# Mutating a minibinder against restriction endonuclease subunit R

The target was restriction endonuclease subunit R from Cyanophyceae.

Target sequence: MKNWYYLLGKASEGQVKALTTFPLLELARFYSYPIQINVEEGIDEIEIADEDKIITGRFDIVAVDRARPTVNDVPFWILVIESKECGVEIRQALPQLLTYAYDSLKCQPSVWGLATNGLQHLFVLVEQADPPTYQLLPELHLLEPERSIRLLQVLKAIGKQHFAAT

Starting binder sequence: SDDDDEHKARVGRRMLRRLRGVLLEAIADIRRKGRRLGVSRRVVRDVIREVVASEIDLFRRLSRVLGLAPILDSPEFRRALREIRREINR

The two are predicted to dock like this:
């Protein structure tokens, strides 16, 4: 029997990634004031490529702090999220993530980033310098129990950092 | 605490609604591709069963590690699984 799973079912595996990031953000209370989530490609949006391509769920997420004053009409960026398909090695997401994060440094001294493929998670702290610098946290994996607790703890800490700054 | 448990219950219910939507869309998508490629209905259903089983297994594992395990014993989860089984057999 031909392995029809690879031909027919592959697109639905990409949708599982969307189910991991949403619960994490909700459990970390990122959907509550003063945090606002801005999504260029939402969880409910499916990027459909030309024929012969897999239907994928992909999104870029920026969490901003609505309680802080803007700088040049730019809100404070709490966390920038770049997601990739599950089969992509997660470090391949860093150049695109850093590009988004570097842009925010025009208006703030540092920003958190998260690269994820749904299961693996890599946090980066990007800081303004000449040239800009970044520091990676150890990679976290959602389905490893000790690391999943750590993942949620890091996410909660990032979400709370701006509340203490008022 | 009670507030944390209620919040987790809400997250679990939302996660379940998203799972249901993802599975129904996956079934429809696999059927559409099967028709386009001329694949028999039996083979299409076998692929659907494998995909659905894999996604439900992932949901169970995620629910446990995220502290959402009570959703797995809920009437809502049982109803969702029955709905999906009916859709697979349609």
């Amino acid at each position: 029997m031909k392995n029809w799973y690879y031909l027919l079912g592959k697109a639905s595996e990409g949708q599982v990634k969307a189910l991991t990031t949403f619960p994490l953000l909700e459990l970390a209370r990122f959907y509550s004031y003063p945090i606002q989530i801005n999504v260029e490609e939402g969880i409910d949006e499916i990027e459909i490529a030309d024929e012969d391509k897999i239907i994928t769920g992909r999104f870029d997420i920026v969490a901003v702090d609505r309680a802080r004053p803007t700088v040049n009409d730019v809100p404070f960026w709490i966390l920038v999220i770049e997601s990739k398909e599950c089969g992509v090695e997660i470090r391949q997401a860093l150049p695109q993530l850093l590009t988004y994060a570097y842009d925010s440094l025009k208006c703030q001294p540092s920003v958190w980033g998260l690269a994820t493929n749904g299961l693996q998670h890599l946090f980066v702290l990007v800081e303004q310098a000449d040239p800009p610098t970044y520091q990676l946290l150890p990679e976290l994996h959602l389905l490893e129990p000790e690391r999943s607790i750590r993942l949620l703890q890091v996410l909660k800490a990032i979400g709370k950092q701006h509340f203490a700054a008022t | 605490s009670d507030d944390d448990d209620e919040h987790k219950a809400r997250v679990g219910r939302r996660m379940l609604r998203r799972l249901r939507g993802v599975l129904l869309e996956a079934i429809a998508d696999i059927r559409r591709k099967g028709r386009r490629l001329g694949v028999s209905r039996r083979v299409v259903r076998d692929v659907i069963r494998e995909v659905v089983a894999s996604e439900i297994d992932l949901f169970r594992r995620l629910s446990r590690v995220l502290g959402l395990a009570p959703i797995l014993d809920s009437p809502e989860f049982r109803r969702a699984l029955r709905e999906i089984r009916r859709e697979i057999n349609r």

All structures and binding effects described here, however believable, were computed rather than measured.

## The surface around target L19

Round 1 introduced D4E/E55F into the starting binder and was predicted to improve binding. In the binder's first helix, E4 preserved the salt bridge that D4 had made with target R29. In the second helix, E55 had lacked a lasting contact, whereas F55 lay against target A11, Q15 and L19. Covering this largely nonpolar patch with a ring probably supplied the gain, although neither mutation was tested alone. This design became the parent, the best so far and the basis for further mutations.

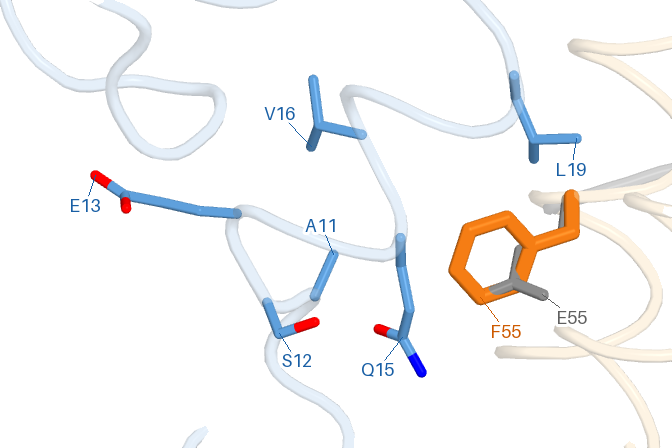
E55F near target A11, Q15 and L19, with the old side chain in gray, the new one in orange and target residues in blue. The close-ups each come from a single predicted structure, whose polar contacts are dashed; the text counts only contacts that most of the models share.

With M15L/D57E in round 2, predicted binding was essentially unchanged. Binder M15 had rested on target P23, and leucine reached both P23 and target L19, while neither acid at binder position 57 engaged the target. Leucine seemed an adequate hydrophobic substitute for methionine, but the parent was retained.

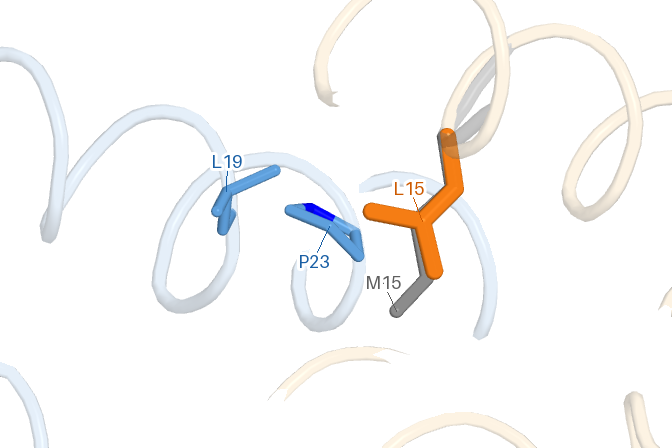
M15L beside target L19 and P23, with the old binder overlaid on the new pose.

Round 3 tried L19I/K33Y, and the predicted effect was strongly negative. In the parent's first helix, L19 had met the target's own L19, and K33 had leaned on target L8. The mutant could not be placed reliably on the target, so neither mutation could be singled out. Both were discarded.

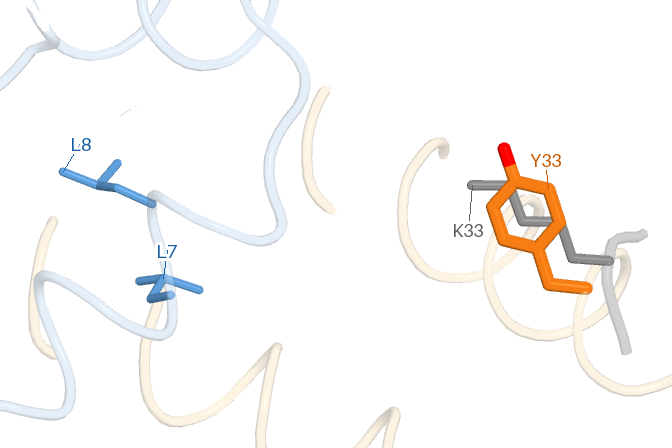
K33Y with target L7 and L8.

## The flanks of the hydrophobic surface

K33I/V65M, in round 4, also came out far behind in the prediction and was dropped. Binder K33 had touched target L8, and V65 in the second helix had only grazed target L142, L143, P145 and S148. Again no dependable complex emerged. Replacing K33 was common to both setbacks, but each time a second mutation could have been responsible.

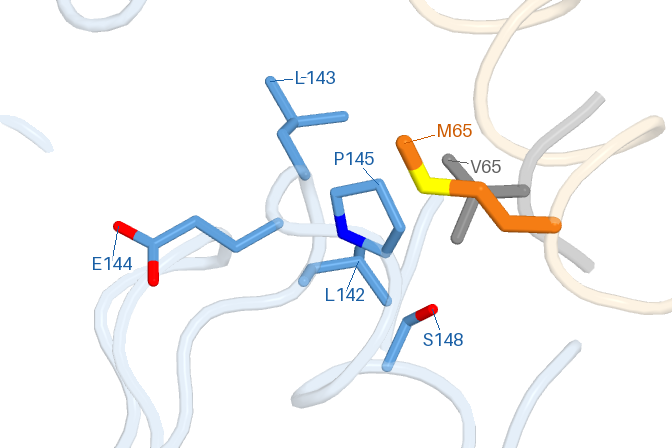
V65M near target L142, L143, P145 and S148.

In round 5, L19V/F55L was predicted to impair binding. Binder V19 still reached target L19, but L55 merely brushed that residue and gave up the ring's contacts with target A11 and Q15. Hydrophobicity alone was apparently insufficient at position 55, where breadth seemed to matter, though the shorter valine may have contributed. The parent stood.

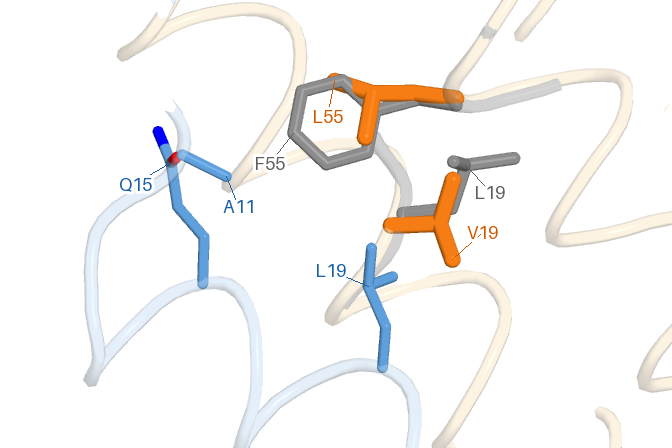
F55L and L19V around target A11, Q15 and L19.

Round 6 combined R18W/R61I, and predicted binding was greatly reduced. Binder R18 had laid its long side chain against target A18 and F22 while forming a salt bridge with target E26, and binder R61 had contacted target L143. Tryptophan could offer nonpolar surface but no positive charge, a possible cause of the loss. The mutant's position on the target was too uncertain to check this, and it was set aside.

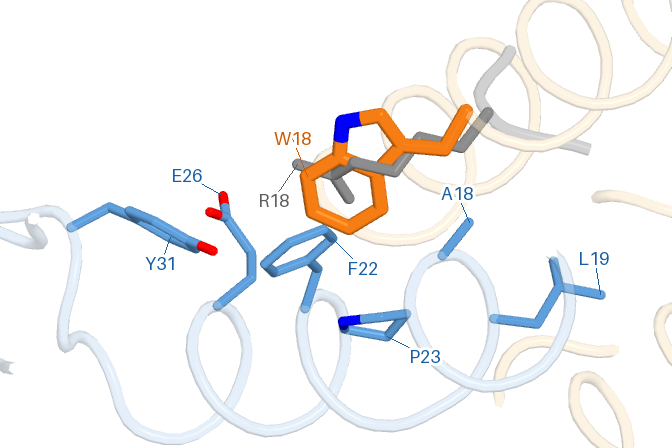
R18W near target A18, F22 and E26.

For L19Y/E50L in round 7, the predicted effect was negative. Binder Y19 kept its contact with target L19 and added a hydrogen bond to that residue's backbone. Binder E50 had rested on target Y5, whereas L50 only skimmed target N3. The binder also shifted, bringing its second helix onto target L7 and L8 while its I30 and K33 left L8. The extra hydrogen bond evidently did not offset the other changes, and neither mutation was kept.

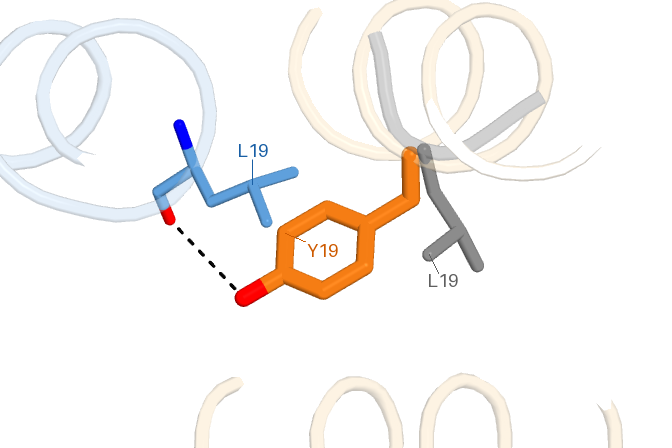
L19Y beside the target's L19.

## Target R29 and the L142–L143 loop

Round 8 tested E4K/E25I, which came out behind in the prediction and was not adopted. Lysine at binder position 4 abolished the salt bridge with target R29, and isoleucine at position 25 lost glutamate's faint contact with target Q15. Placing a positive charge near an arginine was the likelier liability.

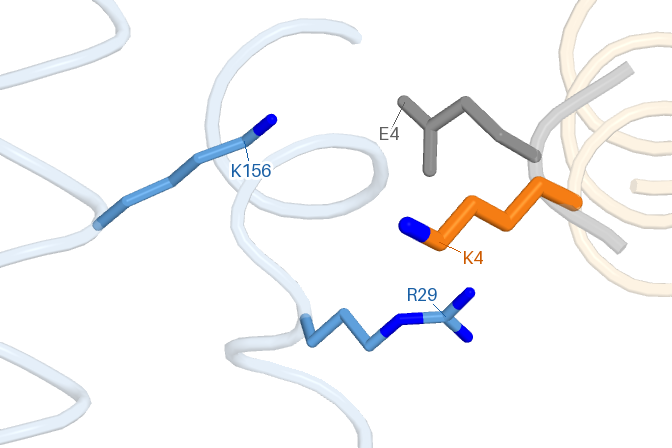
E4K with target R29 and K156.

Predicted binding was reduced by E25R/L62F in round 9. Binder R25 exchanged a slight touch on target Q15 for contact with target I54. Binder L62 had sat against target L142 and L143, and F62 extended this to target L19, T20 and L119. The longer reach did not explain the loss, although the ring may have fitted awkwardly or the charge reversal may have been costly. The parent remained in place.

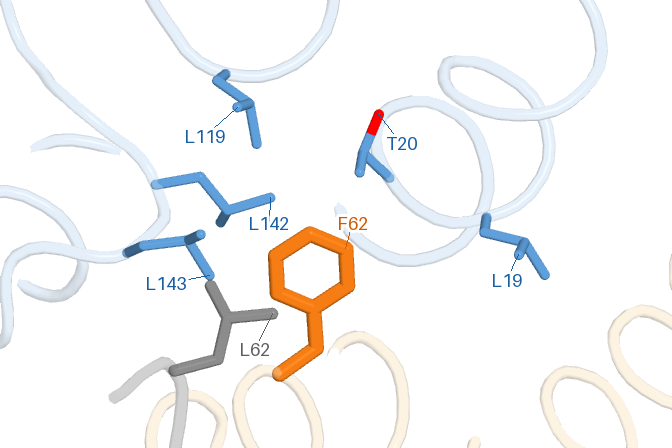
L62F among target L19, T20, L119, L142 and L143.

Round 10 brought A26L/L58F, which was predicted to improve binding greatly. Binder L58 had contacted target L19 and L143, whereas F58 spanned target W4, L7, L8, T20 and L143. Binder L26 lightly touched target K10 and A11 as well as Q15, which alanine had already grazed. Elsewhere, binder E25 gained a hydrogen bond to target Q15, and binder V51 and S54 met target K10 and L7, respectively, while binder I30 and K33 left target L8. The ring probably helped by bridging the target's N-terminal helix and its L143 loop. This design became the new parent.

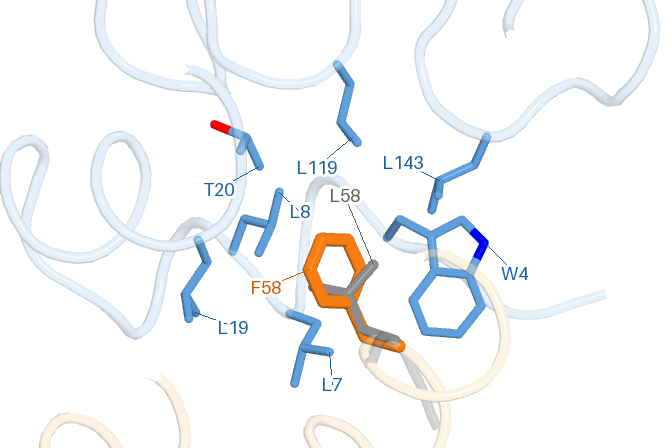
L58F among target W4, L7, L8, T20 and L143, with the old binder overlaid on the new pose.

## Polar contacts along the first helix

In round 11, H7F/L26T came out far behind in the prediction. Binder H7 had touched target R29 and hydrogen-bonded to the backbone of target E26. Phenylalanine lay against target L27 and R29 but had no polar atom to supply that bond. Binder T26 formed a hydrogen bond with target Q15, yet other contacts disappeared, including one between binder R61 and the backbone of target L143. Losing the histidine's bond plausibly contributed, and the pair was rejected.

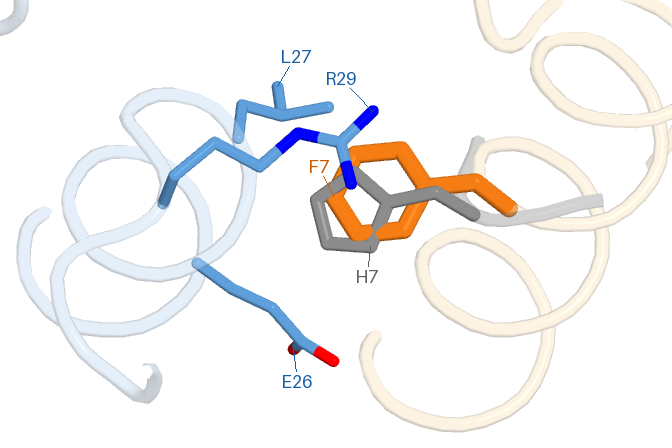
H7F beside target E26, L27 and R29.

The predicted effect of E4R/L62Y in round 12 was strongly negative, and the parent was kept. No trustworthy binding geometry was obtained. Binder E4 had paired with target R29, which arginine would be expected to repel, and binder L62 had nestled against target L142 and L143, where tyrosine would add bulk and a hydroxyl. Both ideas agreed with rounds 8 and 9, but neither was isolated.

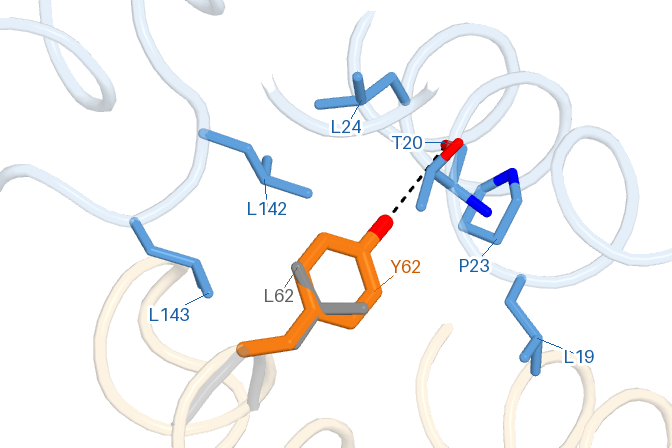
L62Y near target L19, T20, L142 and L143.

Round 13 paired R18W/E25N and was predicted to impair binding severely. Binder W18 covered target A18, F22 and P23 but lacked arginine's salt bridge to target E26. The shorter binder N25 only brushed target Q15, where glutamate had made a hydrogen bond. Binder F55 and R61 also lost touch with target L19 and L143, respectively. Added nonpolar surface seemed a poor exchange for these interactions, and the variant was abandoned.

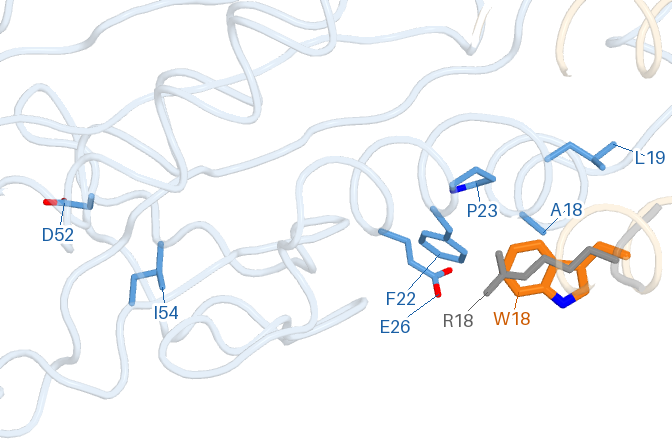
R18W with target A18, F22, P23 and E26.

## The hydrophobic center

With M15Q/F55D in round 14, predicted binding was sharply reduced. Binder Q15 retained methionine's contact with target P23, reached target L19 and hydrogen-bonded to its backbone. Binder D55, however, held none of the ring's contacts with target L7, L8 and L19. The binder moved, undoing several contacts gained in round 10. A small, charged side chain facing leucines was the probable problem, and the parent stayed.

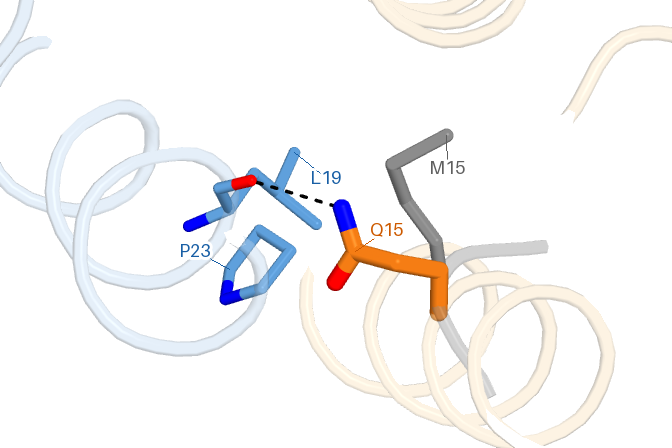
M15Q beside target L19 and P23.

R17K/F58L, in round 15, was predicted to impair binding greatly and was not carried forward. Binder K17 lost only a marginal contact that arginine had made with target D50. Binder L58 kept target W4 and L143 but no longer reached target L7, L8 or T20. Since the change at position 17 was conservative, this reversal supported the ring at position 58 as the main source of the gain in round 10.

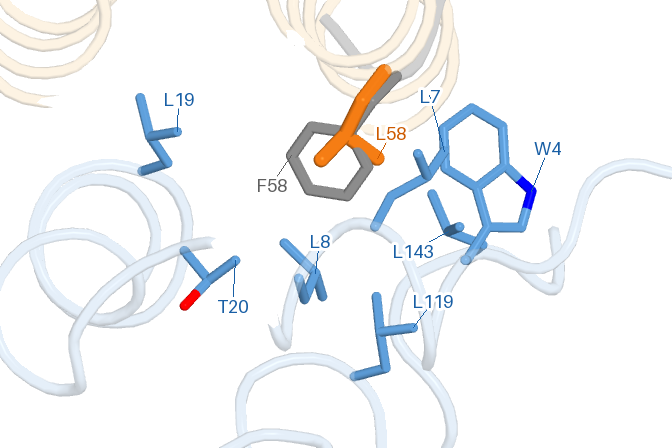
F58L among target W4, L7, L8, T20 and L143.

Round 16 introduced V11F/F58N, which came out far behind in the prediction, leaving the parent in place. The mutant had no credible docked arrangement. Small, polar asparagine was unlikely to replace binder F58 among target W4, L7, L8 and L143. Phenylalanine at binder position 11 may also have crowded target E26 and L27, where valine had fitted.

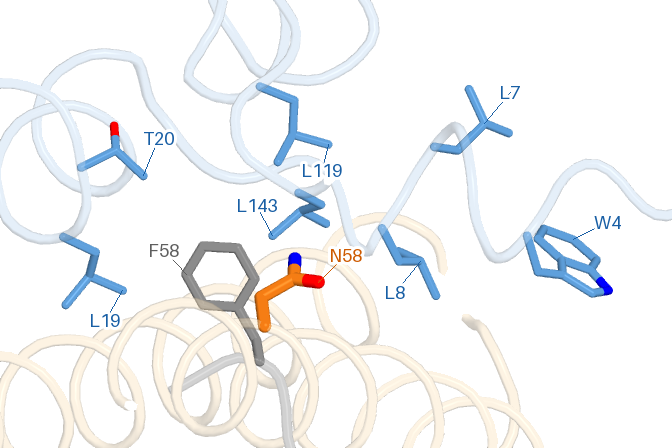
F58N near target W4, L7, L8, T20 and L143.

For M15F/R17Q in round 17, the predicted effect was positive. Binder F15 lay across target L19 and P23, whereas methionine had contacted only P23. Binder Q17 gave up arginine's weak contact with target D50, and binder V65 left target S148. Leucine and glutamine at position 15 had reached the same target residues without a gain, so any benefit there probably came from the broader ring, although R17Q may have contributed. Both mutations were kept.

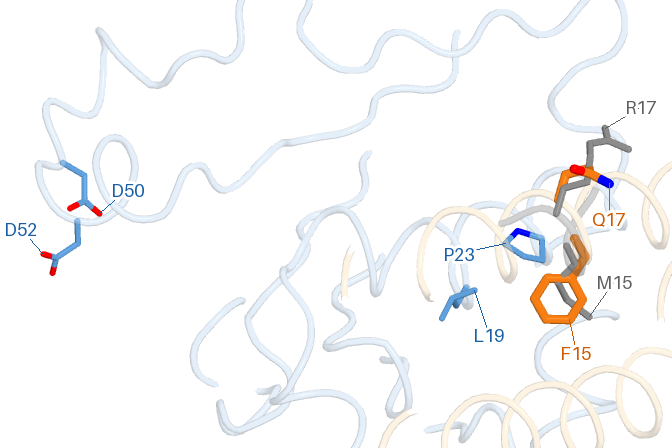
M15F and R17Q with target L19, P23, D50 and D52.

## What the target wants from a binder

The round 17 design was the best overall. It carried D4E/M15F/R17Q/A26L/E55F/L58F and came out far ahead of the starting binder in the prediction, with a confidently modelled interface.

Final binder sequence: SDDEDEHKARVGRRFLQRLRGVLLELIADIRRKGRRLGVSRRVVRDVIREVVASFIDFFRRLSRVLGLAPILDSPEFRRALREIRREINR

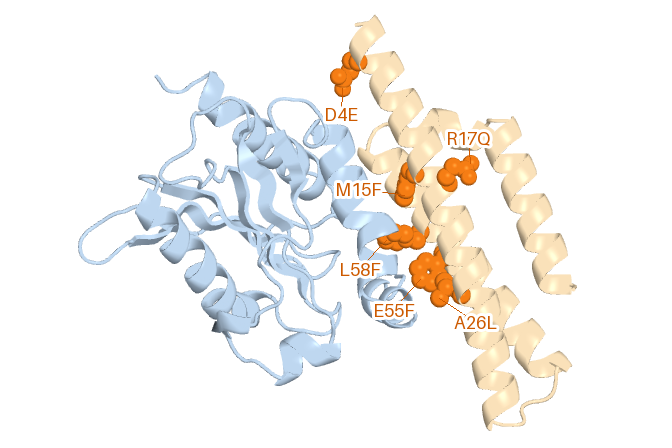
The whole final complex, with the target in pale blue, the binder in pale orange and side chains that differ from the start as orange spheres.

The predictions favored broad hydrophobic side chains at the center of the interface. Binder F58 bridged target W4, L8, T20 and L143, binder F55 covered target L7, L8, A11 and L19, and binder F15 lay over target L19 and P23. Leucine was favored at binder position 19, against target L19, and at position 62, against target L142 and L143.

Around this center, they favored complementary polar groups: an acid at binder position 4 for target R29, histidine at 7 for the backbone of target E26, arginine at 18 for the E26 side chain, and glutamate at 25 for target Q15.

Because mutations came in pairs, these preferences remained inferences. The predictions argued against smaller or polar residues at binder positions 55 and 58, a positive charge at 4, tryptophan at 18 and aromatic rings at 62, and against adding contacts at the expense of an existing salt bridge or hydrogen bond.